The target is the sporulation protein YqfC from Clostridia, possibly just one domain of it, and the binder is a nanobody of 115 residues.

Target sequence: MEEKGERLKLSFGNMLEIPREILMDLPKITLIGDQQFIMENHRGIIEFTGNKVRIAAASGEVEVRGNGLVIRSIFSEEIVLEGKIGSVSFVG

Starting nanobody: QVQLQESGGGLVQAGGSLRLSCAASGSITNPLAMTWYRQAPGKQREWVATMYIDGKTDYASSVEGRFTLSRDNAKNTVYLQMNSLKPEDTAVYYCNLIGSTAAYWGQGTQVTVSS

This is the structural model for those sequences.
């Protein structure tokens, strides 16, 4: 029943494989130029203006800053933003 | 123009329950999600929960398991059922409608949880 005692230990032969559970929990962010932002594994929108979108993730927030930001679509599976994207930040 | 009205706040003892309502009126184009936030005195506004247009819900970890979203599409109303309330839940609760180009805010409703 102990699940948090398992950690990846680096060894010479297996040091770069990231466990699937960790990859499935991480936000997956795709940028198409500075025009489109796509985020999977989000935990909802915290704040939305035309200059800033704050999106919850499992381990913090993702903040998108820009100009003319709109939400093209939002579902539990993904968020799509469009606009002029200036920065994407992970905020802890 | 979209207008949002929160209701259902009040004073409640710890361990008690409240049900908040957020009713939307006016012309609503491209609604994507309806969201609850809260703000306690001296603190930043905190996301609480979101209901998406497809009916799925997400919750902040601090409220998951105690708060439940539901909706009545005929009334354009989203509800936040708050159970097992704690003094830390004391705040003004705001509802927010997220559309594709704009967000709309209600005026807020006070929730006070006494020990």
């Amino acid at each position: 029943m102990e699940e948090k005692g398992e950690r990846l230990k680096l060894s010479f032969g297996n040091m770069l494989e990231i466990p699937r559970e960790i990859l499935m929990d991480l936000p997956k962010i795709t940028l198409i130029g500075d025009q489109q932002f796509i985020m999977e594994n989000h935990r909802g929108i915290i704040e939305f203006t035309g200059n800033k979108v704050r999106i919850a993730a499992a381990s913090g927030e993702v903040e998108v800053r820009g100009n003319g930001l709109v939400i093209r679509s939002i579902f539990s599976e993904e968020i799509v933003l469009e606009g002029k994207i200036g920065s994407v930040s992970f905020v802890g | 123009q979209v207008q949002l009205q929160e209701s259902g706040g009040g004073l409640v003892q710890a361990g008690g329950s409240l049900r908040l309502s957020c009713a939307a009126s006016g012309s609503i184009t491209n609604p994507l999600a309806m969201t609850w936030y809260r703000q306690a005195p001296g603190k930043q506004r905190e996301w609480v929960a979101t209901m998406y247009i497809d009916g799925k819900t997400d919750y902040a970890s601090s409220v998951e398991g105690r708060f439940t979203l539901s909706r009545d599409n005929a009334k354009n109303t989203v509800y936040l059922q708050m159970n097992s309330l704690k003094p830390e839940d004391t705040a003004v609760y705001y509802c927010n409608l997220i559309g594709s180009t704009a967000a709309y805010w209600g005026q807020g409703t006070q929730v006070t949880v006494s020990s």

Numbering runs sequentially along each chain, without an antibody scheme. All structures and binding outcomes here are computed, and none is measured.

The site spans two stretches of the target, His42 to Phe48 and Val70 to Glu77, with hydrophobic strand residues beside polar loops. At the start, the binder's Leu32 lies against target Ile71 and Ile74, and its Tyr52 against His42, Ile74, Phe75 and Ser76. Binder Lys56 forms a salt bridge with target Glu77, while framework Tyr37 and Trp47 meet target Ile46 and Arg43, respectively. Each design is built from, and compared with, the best so far, called the working design.

## Design 1

With Ser100 to Thr and Ala102 to Ile in CDR3, the nanobody is predicted to bind worse. Ser100 shares a backbone hydrogen bond with target Ile71, and Ala102 grazes target Phe48. Both replacements branch close to the backbone, but the variant has no reliable pose to show what they do. The starting sequence remains the working design.

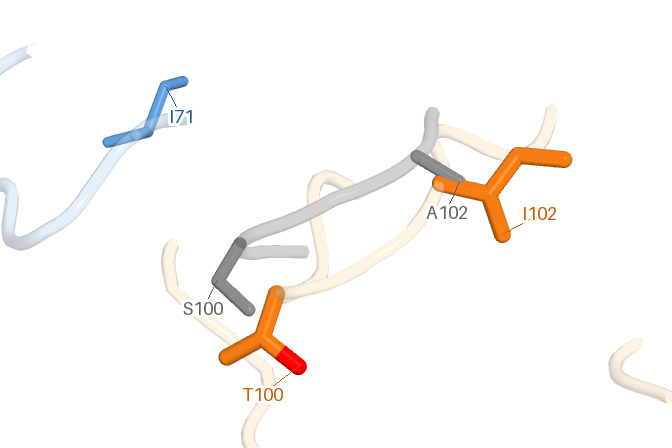
Ser100 to Thr and Ala102 to Ile, overlaid on the earlier pose near target Ile71, with old side chains gray, new ones orange and target residues blue. Only one of the repeated predictions is pictured each time, with dashes for its possible hydrogen bonds; the description keeps to bonds found in a majority of the models.

## Design 2

Leu32 to Phe in CDR1 and Asp54 to Glu in CDR2 lower the predicted affinity. Leu32 rests on target Ile71 and Ile74, while Asp54 lies against target Phe75, near the like charge of Glu77. A longer acid might worsen that repulsion, though the new pose is too uncertain to tell. Neither substitution is kept.

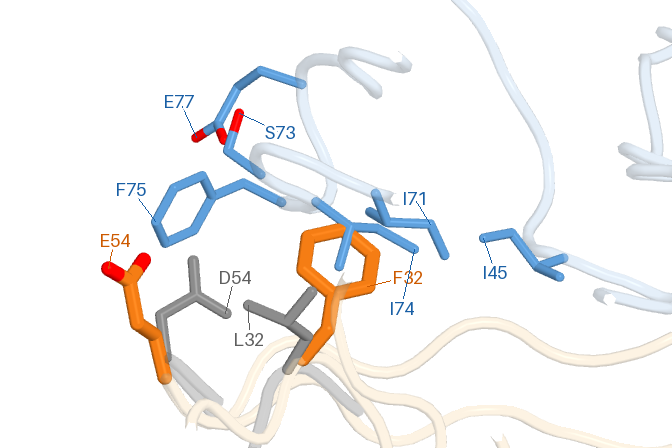
Leu32 to Phe and Asp54 to Glu, overlaid on the earlier pose near target Ile71, Ile74, Phe75 and Glu77.

## Design 3

Ile98 to Val and Ala103 to Gly, both in CDR3, give a design predicted to bind better. Ile98 meets target Ile45, whereas the smaller valine meets both Ile45 and Ile74, perhaps by letting the loop settle closer. Position 103 only brushes target Phe48 before and after. Both substitutions enter the working design.

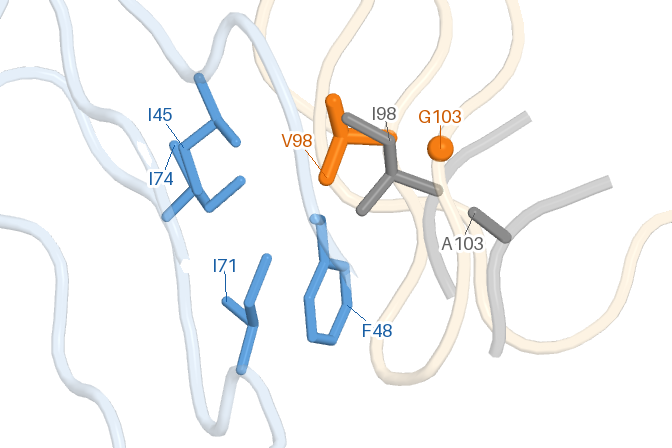
Ile98 to Val and Ala103 to Gly beside target Ile45, Phe48, Ile71 and Ile74.

## Design 4

After Val98 to Leu and Ser100 to Phe, predicted affinity is much lower. Valine fits against target Ile45 and Ile74, and Ser100 holds the backbone bond to target Ile71. Larger side chains may crowd this part of CDR3, but no dependable pose emerges. The pair is dropped.

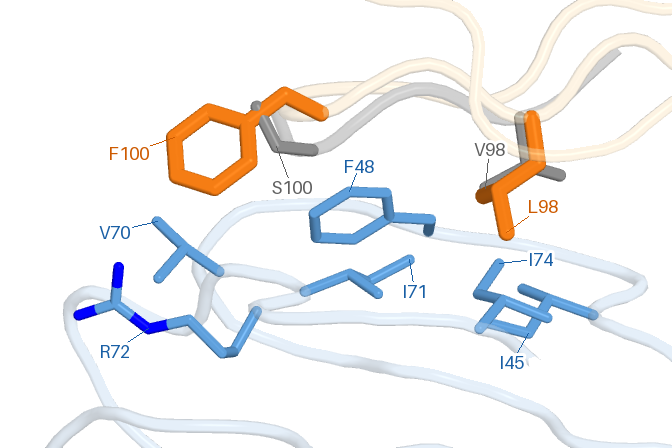
Val98 to Leu and Ser100 to Phe, overlaid on the earlier pose near target Ile45, Val70, Ile71 and Ile74.

## Design 5

The CDR2 pair Tyr52 to Asn and Ile53 to Asn is predicted to bind far worse. Tyr52 spreads across target His42, Ile74, Phe75 and Ser76, while Ile53 hardly reaches Phe75. The variant's placement is uncertain, and losing the broad aromatic ring is the likelier cause. Design 3 stays the working design.

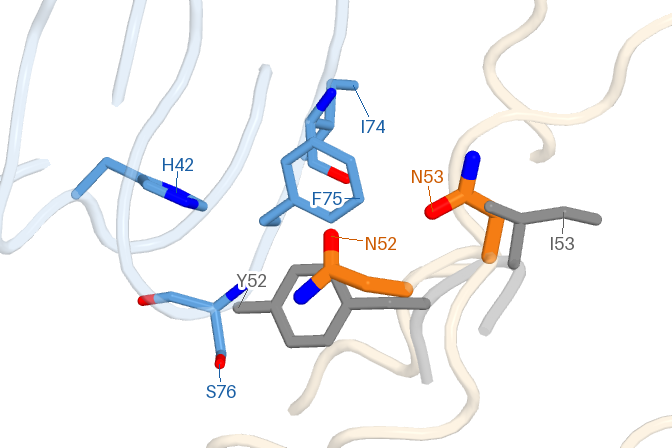
Tyr52 to Asn and Ile53 to Asn beside target His42, Ile74, Phe75 and Ser76.

## Design 6

Ser100 to Tyr with Thr101 to Val sharply lowers predicted affinity. Thr101 has only glancing contact with target Phe48 and Val70, and valine is similar in shape. With no trustworthy pose, suspicion falls on placing a large ring where the binder's backbone pairs with target Ile71. Neither is retained.

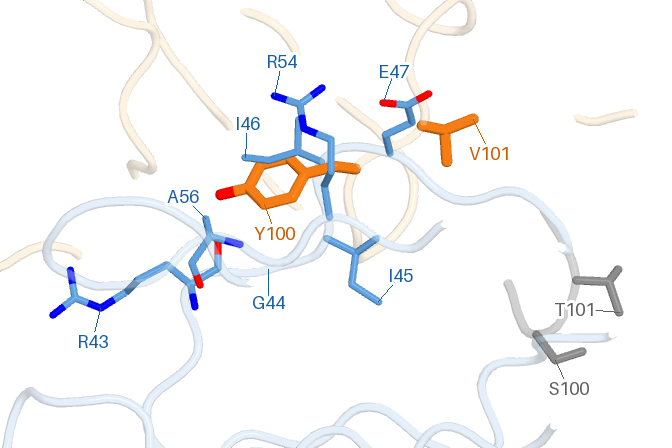
Ser100 to Tyr and Thr101 to Val, overlaid on the earlier pose, with target Arg43 to Glu47, Arg54 and Ala56.

## Design 7

Combining Val98 to Leu and Thr101 to Tyr gives a nanobody predicted to bind much worse, with no settled pose. Leucine at 98 again accompanies a large loss, suggesting that its shape fits poorly against target Ile45 and Ile74. The tyrosine, at a position bordering target Phe48 and Val70, could also contribute. The working design is unchanged.

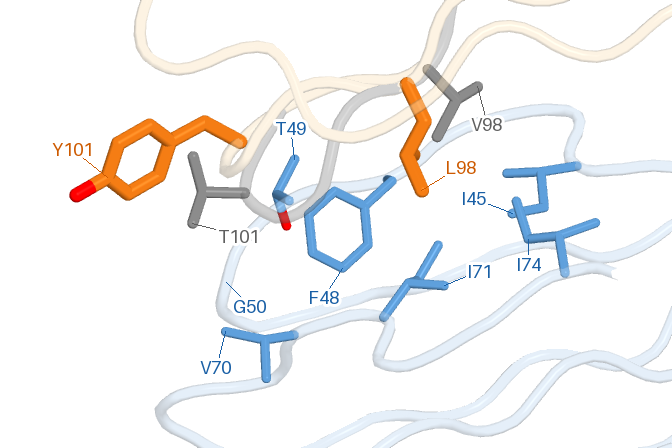
Val98 to Leu and Thr101 to Tyr near target Ile45, Phe48, Val70 and Ile74.

## Design 8

With Ile53 to Ser in CDR2 and Gly99 to Thr in CDR3, predicted affinity is much higher. Local contacts do not explain it: position 53 still skims target Phe75, and position 99 target Phe48 and Ile71. Elsewhere, binder Asn96 gains a hydrogen bond to the backbone of target Ile45. Binder Arg45 now rests on target Ile46, although it also nears the like charge of target Arg54. Replacing flexible glycine may steady CDR3, but the two effects cannot be separated. This becomes the working design.

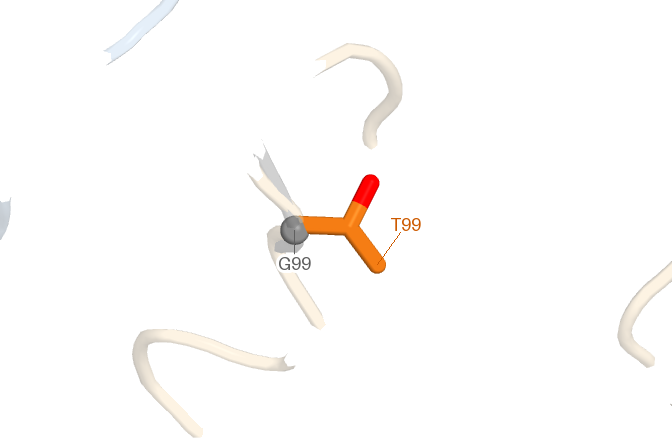
Gly99 to Thr, with no target residue near enough to be drawn.

## Design 9

Asp58 to Ser and Ala102 to Gly yield a design predicted to bind far worse. In the working design, Asp58 of CDR2 hydrogen bonds to target Ser76, and Ala102 is marginal to target Phe48. Serine may be too short for that bond, and glycine may loosen CDR3, but the pose is unresolved. Both are discarded.

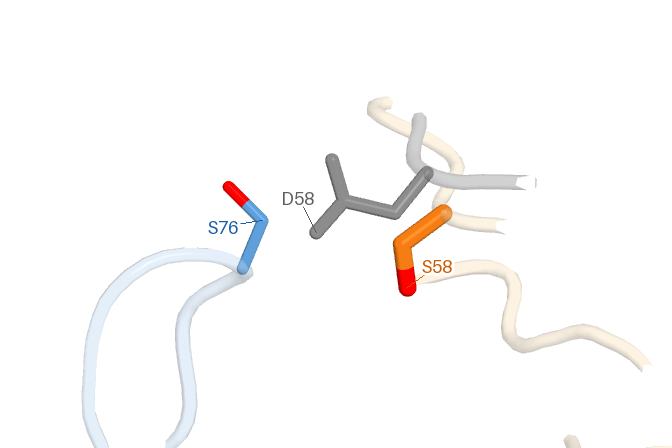
Asp58 to Ser beside target Ser76.

## Design 10

For Leu32 to Pro with Asn96 to Tyr, predicted affinity drops steeply and no firm pose is found. Leu32 covers target Ile71, Ser73 and Ile74, and Asn96 bonds to the backbone of target Ile45. Proline could distort CDR1, while tyrosine lacks the compact amide that makes the bond. Design 8 remains the working design.

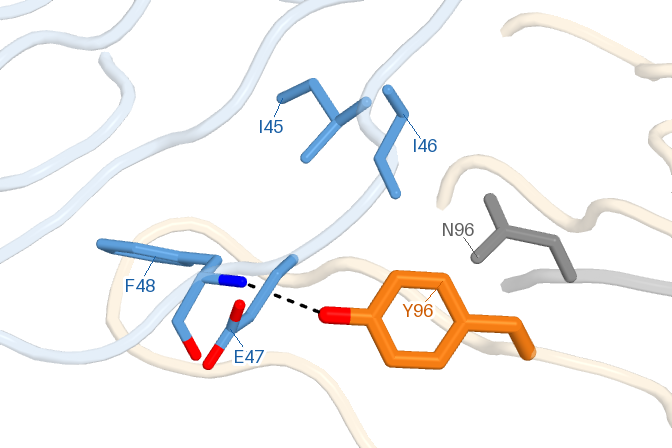
Asn96 to Tyr beside target Ile45, Ile46, Glu47 and Phe48.

## Design 11

Tyr52 to Asn, this time with Thr101 to Ile, is predicted to bind much worse. The variant cannot be placed reliably. Thr101 is peripheral, so the simplest inference is that asparagine cannot replace the ring's coverage of target His42 and Ile74 to Ser76. The substitutions are set aside.

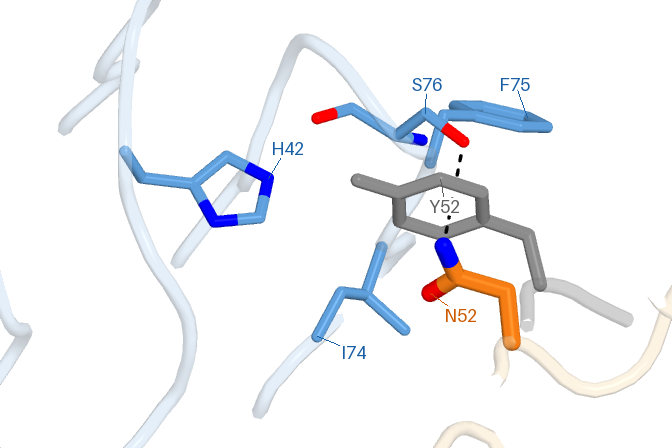
Tyr52 to Asn beside target His42, Ile74, Phe75 and Ser76.

## Design 12

Tyr52 to Asn together with Val98 to Arg leaves predicted affinity far lower and the pose undetermined. Both original residues touch target Ile74. Removing the ring while putting a long, charged side chain by target Ile45 and Ile74 probably undermines the hydrophobic center. Neither is carried forward.

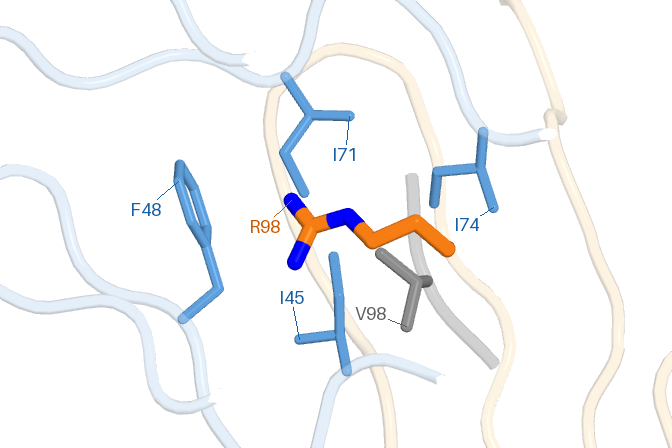
Val98 to Arg near target Ile45, Phe48, Ile71 and Ile74.

## Design 13

Carrying Lys56 to Asp and Ala102 to Phe, the binder is predicted to bind far worse. Lys56 lies along target Ser76 and pairs with Glu77. Aspartate loses the salt bridge and scarcely reaches Ser76, and binder Asp58 loses its bond to that serine. An added acid near target Glu77 plausibly outweighs the new contact between Phe102 and target Thr49. The working design stands.

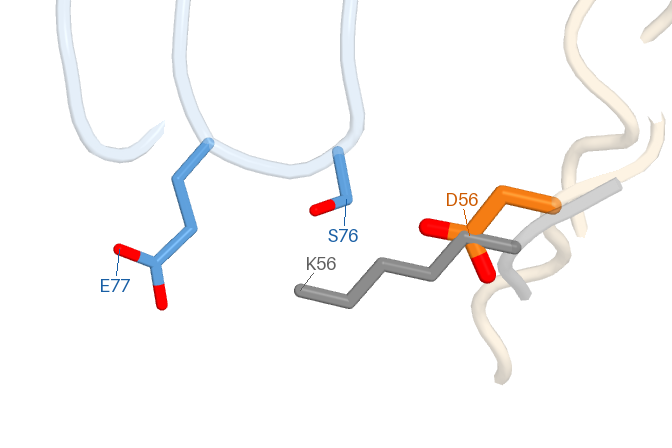
Lys56 to Asp beside target Ser76 and Glu77.

## Design 14

Ala102 to Trp and Gly103 to Phe result in lower predicted affinity. Phe103 gains contact with target Ile45, Ile46, Glu47 and Phe48, while Trp102 just grazes Phe48, as alanine does. These contacts do not account for the loss, though two adjacent rings might strain CDR3. The pair is not kept.

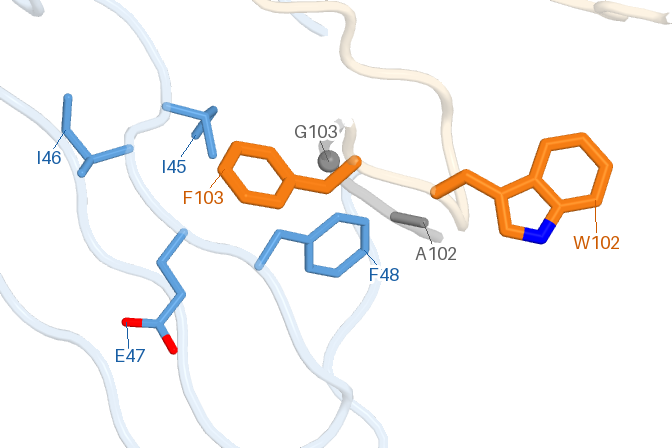
Gly103 to Phe and Ala102 to Trp beside target Ile45 to Phe48.

## Design 15

With Asp58 to Thr and Asn96 to Thr, the design is predicted to bind much worse. Thr58 no longer bonds to target Ser76, Thr96 makes no lasting target contact, and binder Val98 slips off target Ile74. New hydrogen bonds from binder Tyr37 to the target Ile45 backbone and from binder Lys56 to target Ser76 apparently fail to compensate. Design 8 is retained.

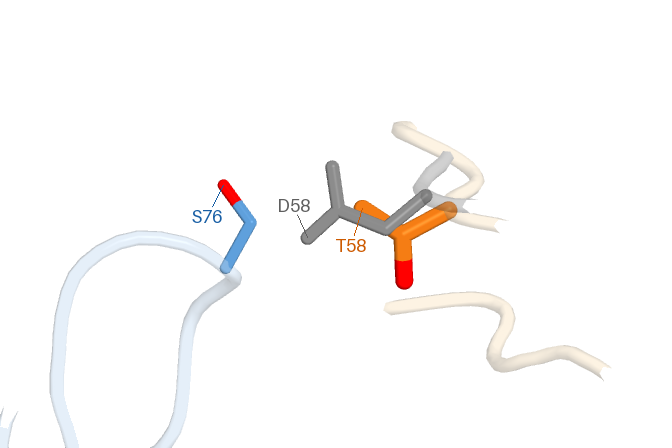
Asp58 to Thr beside target Ser76.

## Design 16

Thr29 to Ile in CDR1 and Gly103 to Leu in CDR3 raise the predicted affinity. Position 29 has no stable target contact in either form. Leu103 extends over target Ile46, Glu47 and Phe48, where glycine merely skirts Phe48. That hydrophobic coverage is the likely source of the gain, though it is not tested alone. Both join the working design.

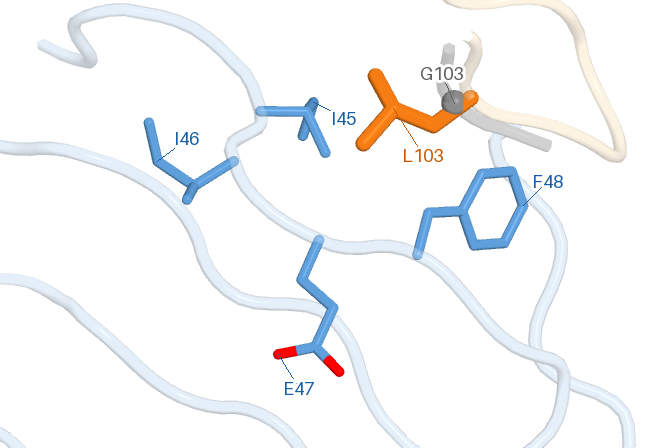
Gly103 to Leu beside target Ile45 to Phe48.

## Design 17

Ser100 to Thr and Thr101 to Arg leave predicted affinity about the same. Thr100 gives up the backbone bond to target Ile71 and lightly touches Phe48 and Val70 to Arg72. Arg101 only brushes target Phe48, while binder Leu32 picks up target Ser73. Threonine at 100 is therefore tolerable in this setting, unlike the combination in design 1. Design 16 remains the working design.

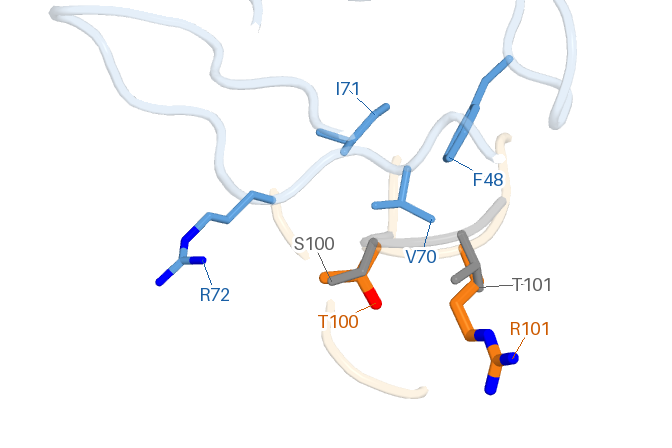
Ser100 to Thr and Thr101 to Arg near target Phe48, Val70, Ile71 and Arg72.

## Design 18

After Lys56 to Asn and Thr101 to Leu, predicted affinity is essentially unchanged. Asn56 loses contact with target Ser76 and the salt bridge to Glu77, while Leu101 settles onto target Val70. The effects may cancel, or the bridge may matter less than avoiding an acid at 56. Neither substitution is adopted.

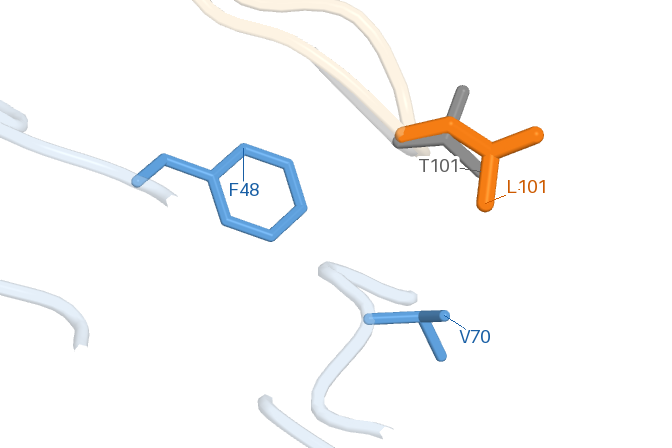
Thr101 to Leu beside target Phe48 and Val70.

## Design 19

Leu32 to Phe with Asp54 to Lys is predicted to bind about as well as the working design. Phe32 broadens coverage to target Ile71 through Ile74, but Lys54 loses contact with target Phe75. Binder Lys56 gains a hydrogen bond to target Ser76, while binder Ala33 leaves target Ile74 and Ser100 loses its bond to Ile71. Gains and losses appear to balance, and the pair is not kept.

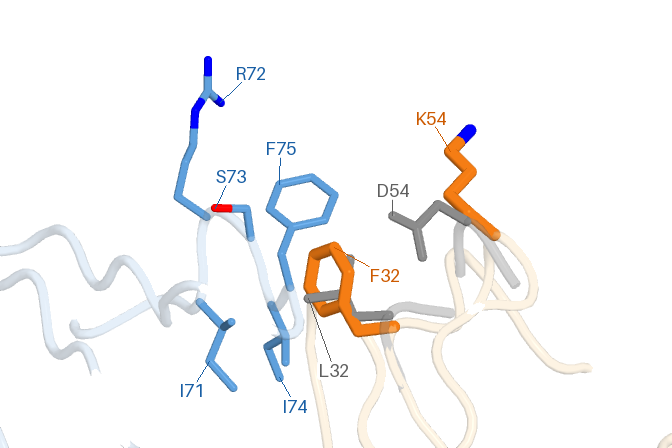
Leu32 to Phe and Asp54 to Lys beside target Ile71 to Phe75.

## The final design

Design 16 is the best overall, with a confidently modelled interface and much higher predicted affinity than the start. It carries Thr29 to Ile, Ile53 to Ser, Ile98 to Val, Gly99 to Thr and, by way of glycine, Ala103 to Leu.

Final sequence: QVQLQESGGGLVQAGGSLRLSCAASGSIINPLAMTWYRQAPGKQREWVATMYSDGKTDYASSVEGRFTLSRDNAKNTVYLQMNSLKPEDTAVYYCNLVTSTALYWGQGTQVTVSS

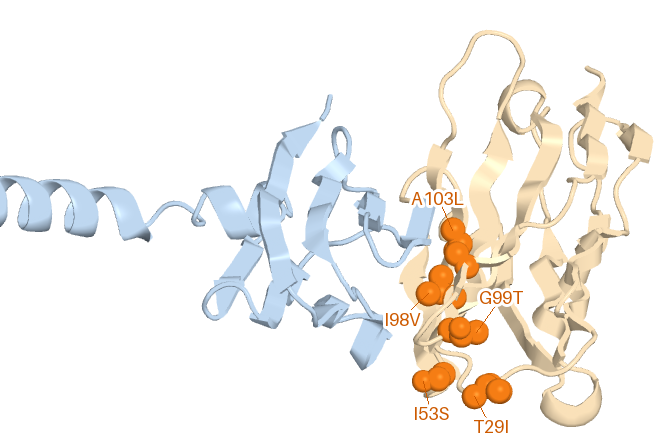
The final complex, with the target pale blue, the binder pale orange and side chains that differ from the start as orange spheres.

## What the target wants

The predictions favor fitted hydrophobic coverage of the target's strands: binder Val98 on Ile45 and Ile74, Leu103 along Ile46 to Phe48, and Leu32 on Ile71 and Ile74, where phenylalanine can be tolerated. The ring of binder Tyr52 covers target His42 and Ile74 to Ser76. Framework Tyr37, Arg45 and Trp105 gather on target Ile46, with Trp47 on target Arg43 and Arg45 also forming a salt bridge to target Glu61.

Around this core, the predictions favor hydrogen bonds from binder Asp58 to target Ser76 and from Asn96 to the target Ile45 backbone. They also favor a small residue at binder position 100 and lysine or a neutral residue at 56, near target Glu77. Ser53 and Thr99 accompany the large predicted gain despite little direct contact.

Because substitutions come in pairs, individual blame is uncertain. The predictions argue against asparagine at 52, an acid at 56, leucine or arginine at 98, aromatic rings at 100 or 102, and giving up Asp58 or Asn96.